The target is a bacterial DUF3764 domain-containing protein.

Target sequence: METHVLTFTITKSFSDWAKVYDESLPFQKTLGITSLFRGVSKDDPSKVCAVMQAMPGVLEQFIADNTDMIASSGHVLESTLTQVFIDS

Starting minibinder sequence: SEELSEEEALEILRELYRRLSPEYKLERSFVKLAYRIVKEAFRRGDEERIRELLEIVRRIREKIEELLAQ

Folding the sequences together gives this model.
């Protein structure tokens, strides 16, 4: 089980982005992806942090398979920075 | 009987995609996502995930049919 901390830039309001993100969560859950957090930077309203958990490779495959949907939410894919953490 | 087969679920999703005009980009994207995930769940034989996904397919159909009835 891996924990992914993602930061990225959005081109829409946080409210509009979050609506798409939240709508995708039931599908992600069926893939074994769990959302732990989603929020916007206090200092930069275009910067988002999402924290998610999945087995190795699962989240990466989801992102690769759904780039059009993710981009349509306003998520600037090129801006994505990811840190991956494991429990031992 | 009470549960959809793989072919029935995939046909429902293909039909919904065909009925959604290009302006419904987000809805079309969710239907495409559902199609891929259903196909993979049946390929793996993951019975619990199949049950969850078939319920999601039913909800998607209801929501899109309501949208298109407007």
């Amino acid at each position: 089980m891996e924990t992914h901390v993602l930061t990225f830039t959005i081109t829409k309001s946080f409210s509009d982005w979050a609506k798409v993100y939240d709508e995708s969560l039931p599908f992600q859950k069926t893939l074994g992806i769990t959302s732990l957090f989603r929020g916007v930077s206090k200092d930069d309203p275009s910067k988002v942090c999402a924290v998610m958990q999945a087995m190795p490779g699962v989240l990466e495959q989801f992102i690769a398979d759904n780039t059009d949907m993710i981009a349509s939410s306003g998520h600037v894919l090129e801006s994505t920075l990811t840190q991956v953490f494991i429990d031992s | 009987s009470e549960e959809l087969s793989e072919e029935e679920a995939l046909e429902i999703l293909r039909e919904l995609y065909r009925r959604l005009s290009p302006e419904y980009k987000l809805e079309r994207s969710f239907v495409k996502l559902a199609y891929r995930i259903v196909k993979e769940a049946f390929r793996r034989g993951d019975e619990e995930r199949i049950r969850e996904l078939l319920e999601i397919v039913r909800r998607i159909r209801e929501k899109i049919e309501e949208l298109l009835a407007q």

All structures here are predictions, and every statement about binding is computed from them rather than measured.

The first variant, A34G+L53I, is predicted to bind worse than the starting design, which serves as the baseline. Neither can be placed reliably on the target, so contacts cannot explain the difference. Glycine at binder position 34 in helix 2 and a beta-branched isoleucine at position 53 in helix 3 both favor helices less than the residues they replace, which may contribute.

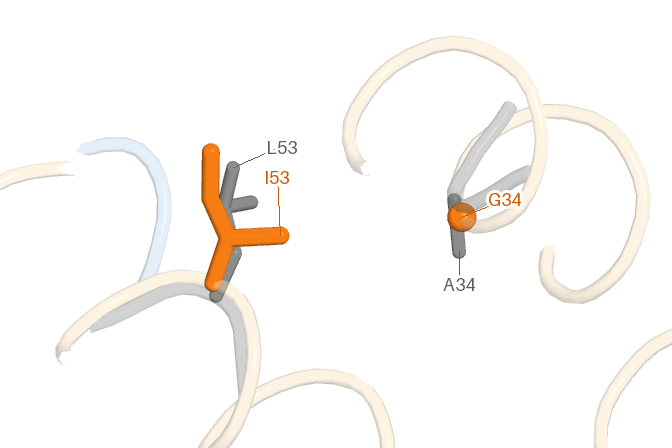
A34G+L53I, with the old binder laid onto the new pose, old side chains in gray and new ones in orange; target residues, blue in close-ups, are too distant to be drawn here. Only one of the repeated predictions is pictured each time, with dashes for its possible hydrogen bonds; the text follows the consensus of the predictions, so the two can differ.

With R36N+E52H, the modelled interface deteriorates. A long, positive side chain on helix 2 becomes a short amide, and helix 3 loses a negative charge. The binding geometry remains uncertain, so the loss cannot be traced to a particular interaction.

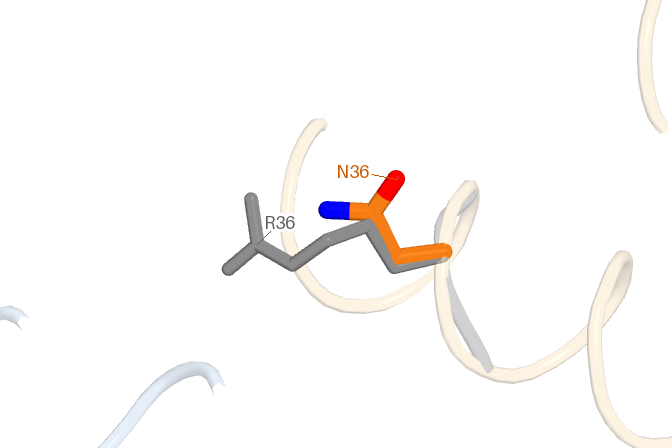
R36N, with the old binder laid onto the new pose and no target residue near enough to show.

R36Q+R49H is also expected to be a weaker binder. Glutamine keeps more reach at position 36 than asparagine does, but the binder gives up an arginine on each of helices 2 and 3. No dependable pose shows which change matters.

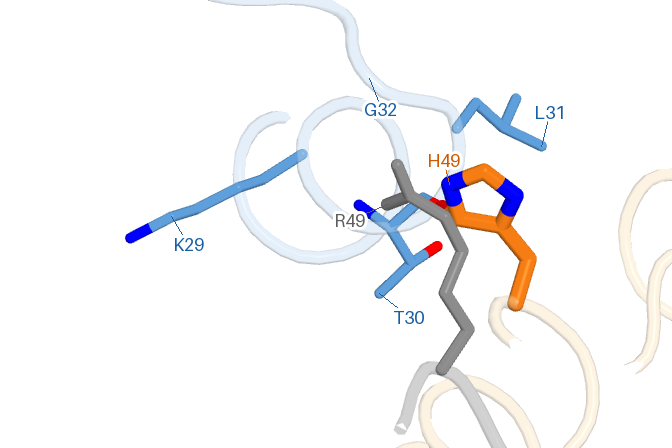
R49H beside target Lys29, Thr30, Leu31 and Gly32.

For F30M+R49M, the predicted effect is negative. Flexible methionines replace an aromatic ring on helix 2 and a charged side chain on helix 3. The binder's position is still unresolved, and this pair alone cannot separate the two effects.

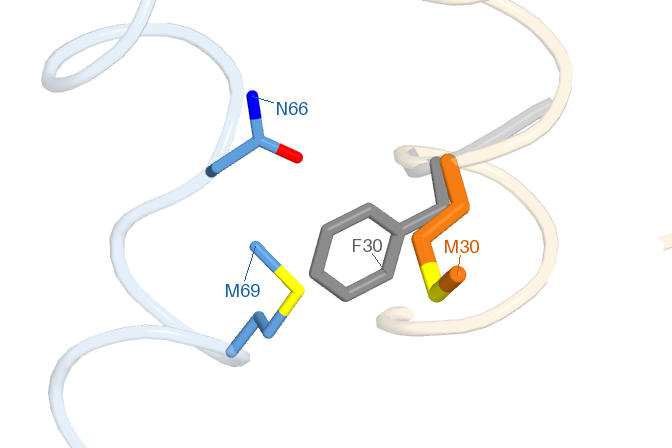
F30M near target Asn66 and Met69, with the old binder laid onto the new pose.

L33Q+R58K is predicted to impair binding. The lysine preserves a positive charge on helix 3, whereas the glutamine makes a hydrophobic site on helix 2 polar. The latter is the larger chemical change and the likelier cause, though there are no trustworthy contacts to confirm it.

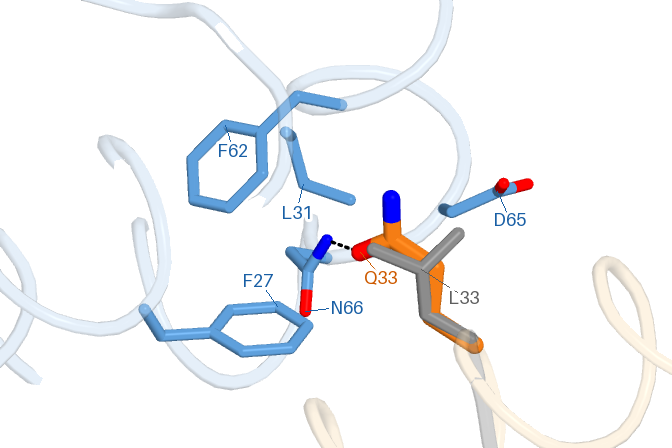
L33Q among target Phe27, Leu31, Phe62, Asp65 and Asn66, with the old binder laid onto the new pose.

The variant S29F+A34Y is predicted to bind worse. Two small residues on helix 2 become bulky aromatics, and the added surface does not settle the binder into a defined site. Crowding is a possible explanation that these uncertain models cannot establish.

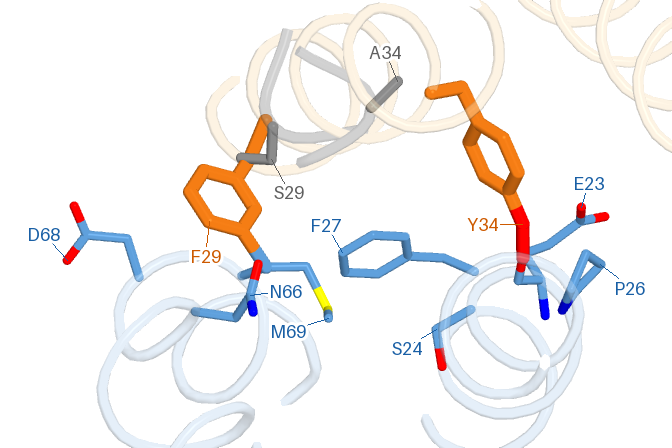
S29F+A34Y with nearby target residues, including Glu23, Phe27, Asn66 and Met69.

Combining L26M+R49M has a negative predicted effect. Helix 2 trades a branched leucine for a more flexible chain, and helix 3 loses a charge. Once again the docking is too uncertain to supply a reason.

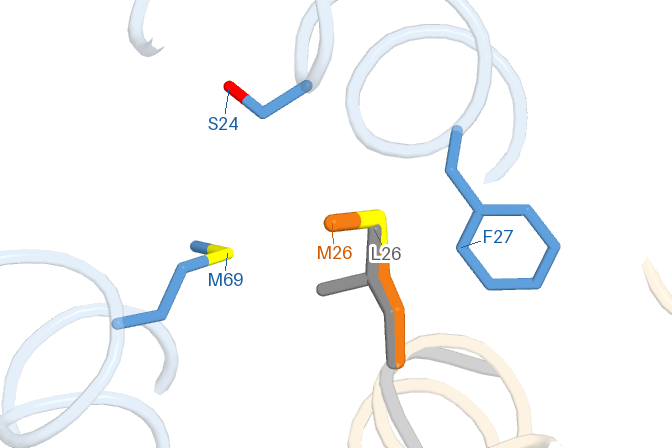
L26M near target Ser24, Phe27 and Met69, with the old binder laid onto the new pose.

F30M on its own is predicted to impair binding, and the starting design remains the baseline. Although no reliable contacts are available, this variant isolates one position. Methionine is also hydrophobic, so the result suggests that the size or flat, rigid shape of binder Phe30 matters.

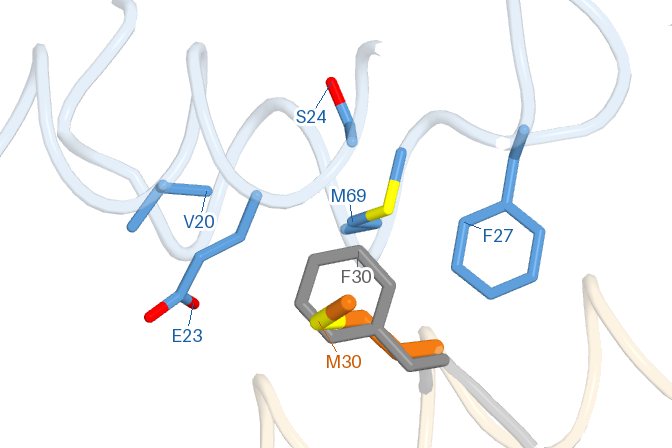
F30M with target Val20, Glu23, Ser24, Phe27 and Met69.

With I60L+E62A, the modelled interface improves greatly, and both substitutions enter the baseline. The binder now takes a well-defined position on the target, yet these two helix 3 residues contribute little direct contact: Leu60 only grazes target Phe27, and Ala62 has no consistent partner on the target. Leucine and alanine both suit helices well, so the pair may stabilize helix 3 or its fit against helix 2. That is an inference, and neither substitution can be credited separately.

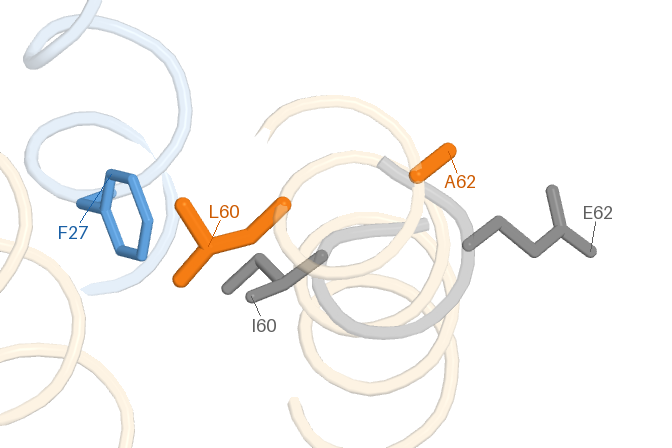
I60L+E62A, shown with target Phe27.

F30A+L33F is expected to be a far weaker binder than this new baseline. Before the change, binder Phe30 lies against target Val20, Glu23, Ser24, Phe27 and Met69, while binder Leu33, one turn along helix 2, meets target Phe27, Phe62 and Met69. Afterwards the binder no longer docks convincingly. Alanine removes the ring that covers much of this largely hydrophobic patch, and a new ring at position 33 apparently cannot stand in for it.

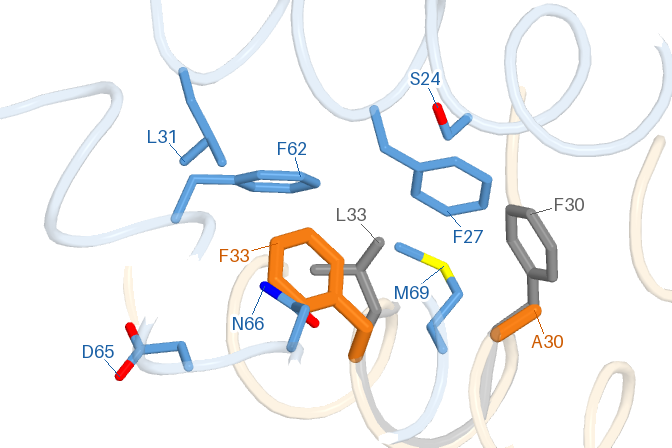
F30A+L33F laid onto the baseline pose, with target residues including Ser24, Phe27, Phe62 and Met69.

E40K+R49M is predicted to bind better and becomes the baseline. On helix 2, Glu40 has no lasting target contact, and Lys40 just brushes target Leu31. On helix 3, Arg49 rests against target Thr30 and hydrogen-bonds to its backbone; Met49 keeps the packing and gives up the bond. An uncharged side chain may be easier to bury there, although the charge reversal at position 40 could also contribute. R49M appears in two earlier losing variants as well, so its partners and background seem to matter.

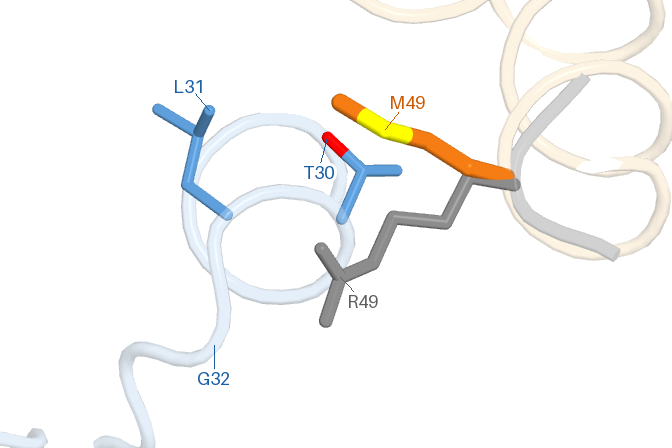
R49M beside target Thr30, Leu31 and Gly32.

Under F30I+L33F, the modelled interface deteriorates sharply. The baseline contacts of binder Phe30 and Leu33, which converge on target Phe27 and Met69, give way to an uncertain pose. Isoleucine retains more hydrophobic bulk than alanine, but the pair still fares badly. The patch probably needs a particular shape, though the shared L33F prevents assigning either loss to position 30 alone.

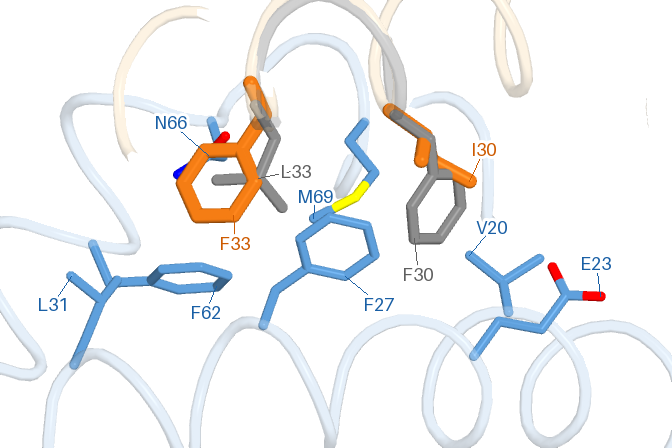
F30I+L33F laid onto the baseline pose, with target residues including Val20, Phe27, Phe62 and Met69.

R36M+M49L is predicted to bind far worse. Binder Arg36 hydrogen-bonds to target Asn66 and to the backbone of target Asp65, whereas Met36 merely leans on Asp65. At position 49, leucine touches target Thr30 as methionine does. The lost hydrogen bonds are therefore the likelier cause: methionine offers length, but has no side-chain donors for this polar edge of the site.

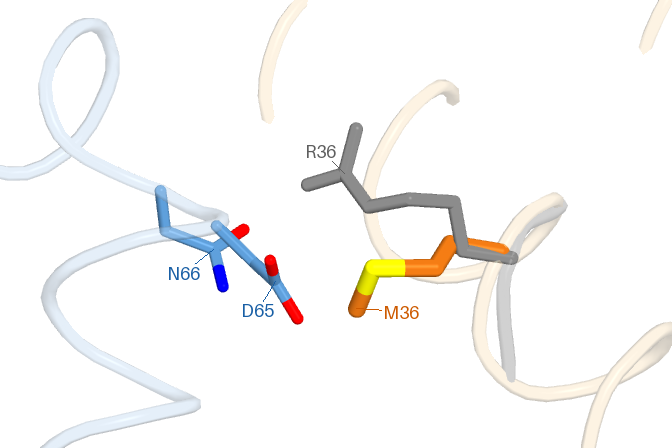
R36M beside target Asp65 and Asn66.

The predicted effect of L33F+I37E is strongly negative. Binder Phe33 keeps the contacts with target Phe27 and Phe62 and reaches Leu31 and Asn66, but loses Met69. Binder Ile37 sits against target Phe27 and Leu31, while Glu37 scarcely reaches Leu31. Elsewhere, binder Leu60 settles onto target Phe27 and binder Phe30 loses target Val20, suggesting a shifted fit. A carboxylate is probably a poor match for this nonpolar surface, and the larger ring may add to the disruption.

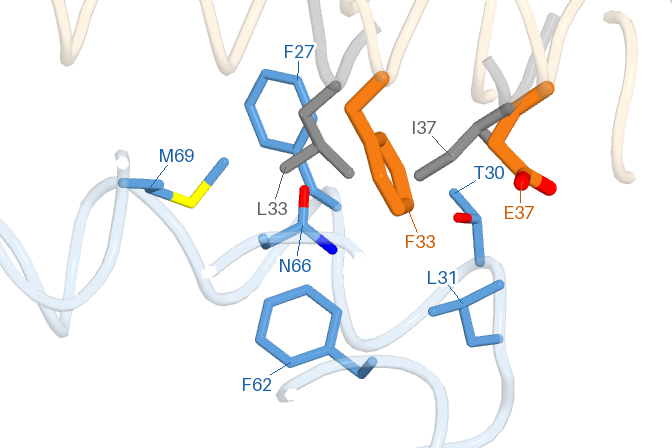
L33F+I37E with target Phe27, Thr30, Leu31, Phe62, Asn66 and Met69.

L26E+L33V is predicted to impair binding severely. In the baseline, binder Leu26 on helix 2 contacts target Val20 and Ser72, and Leu33 fits among target Phe27, Phe62 and Met69. The variant has no reliable placement. Glutamate would bring a charge next to the target's valine, while the shorter, beta-branched Val33 may leave a gap and weaken the helix. Either or both could account for the loss.

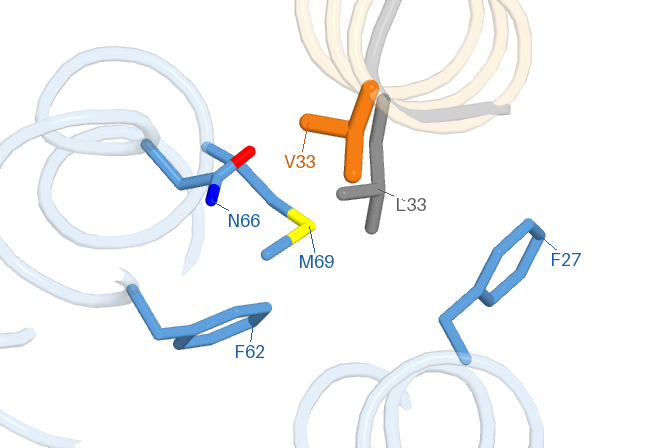
L33V laid onto the baseline pose, with target Phe27, Phe62, Asn66 and Met69.

L53S is expected to be a stronger binder and is carried forward. Leu53 on binder helix 3 touches target Thr30, whereas Ser53 makes no persistent target contact. Binder Ile37 and Glu52 now close against Thr30, and binder Ile56 loses its contact with target Pro26. The smaller side chain seems to let its neighbors fit around the threonine, so the benefit is probably indirect.

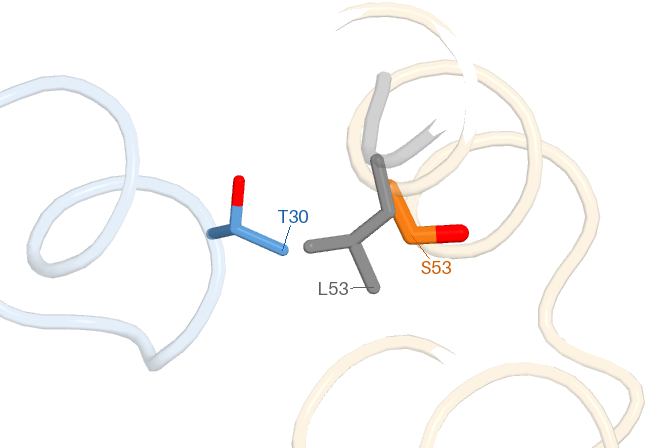
L53S beside target Thr30.

The best design of the series carries E40K+R49M+L53S+I60L+E62A. It has a confidently modelled interface and is predicted to bind far better than the starting design.

Final sequence: SEELSEEEALEILRELYRRLSPEYKLERSFVKLAYRIVKKAFRRGDEEMIRESLEIVRRLRAKIEELLAQ

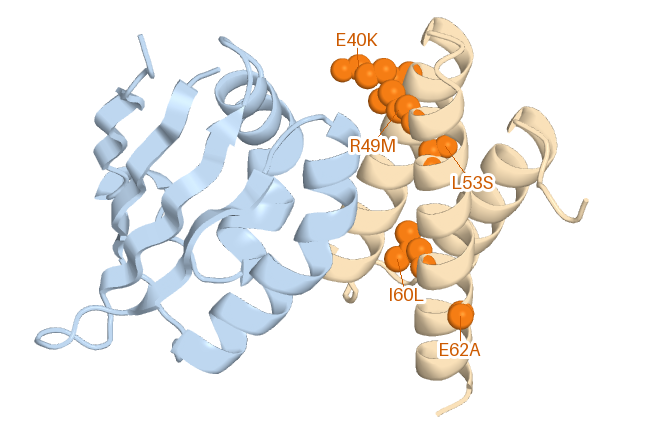
The whole final complex, with the target in pale blue, the binder in pale orange and the side chains that differ from the start as orange spheres.

The predictions favor a binder that lays a hydrophobic stripe of helix 2 across the target's helices, centered on target Phe27 and Met69. That means an aromatic ring at binder position 30, leucine at 33 reaching target Phe62, leucine at 26 against target Val20, and isoleucine at 37 against target Phe27, Thr30 and Leu31, with the small Ser29 beside target Met69. Polar partners border the stripe: binder Arg36 donates hydrogen bonds to target Asp65 and Asn66, binder Glu52 hydrogen-bonds to target Thr30, and binder Lys63 forms a salt bridge with target Glu23. On helix 3, Met49 covers target Thr30 and Ile56 meets target Phe27, though no variant tests Ile56 or Lys63. The models also prefer a small serine at 53 and the Leu60 and Ala62 pair, despite little direct contact.

The predictions argue against removing the Phe30 ring and, on the evidence of paired substitutions only, against resizing Leu33 or making it polar, placing acids at 26 or 37, adding aromatics at 29 and 34, and giving up the hydrogen bonds of Arg36.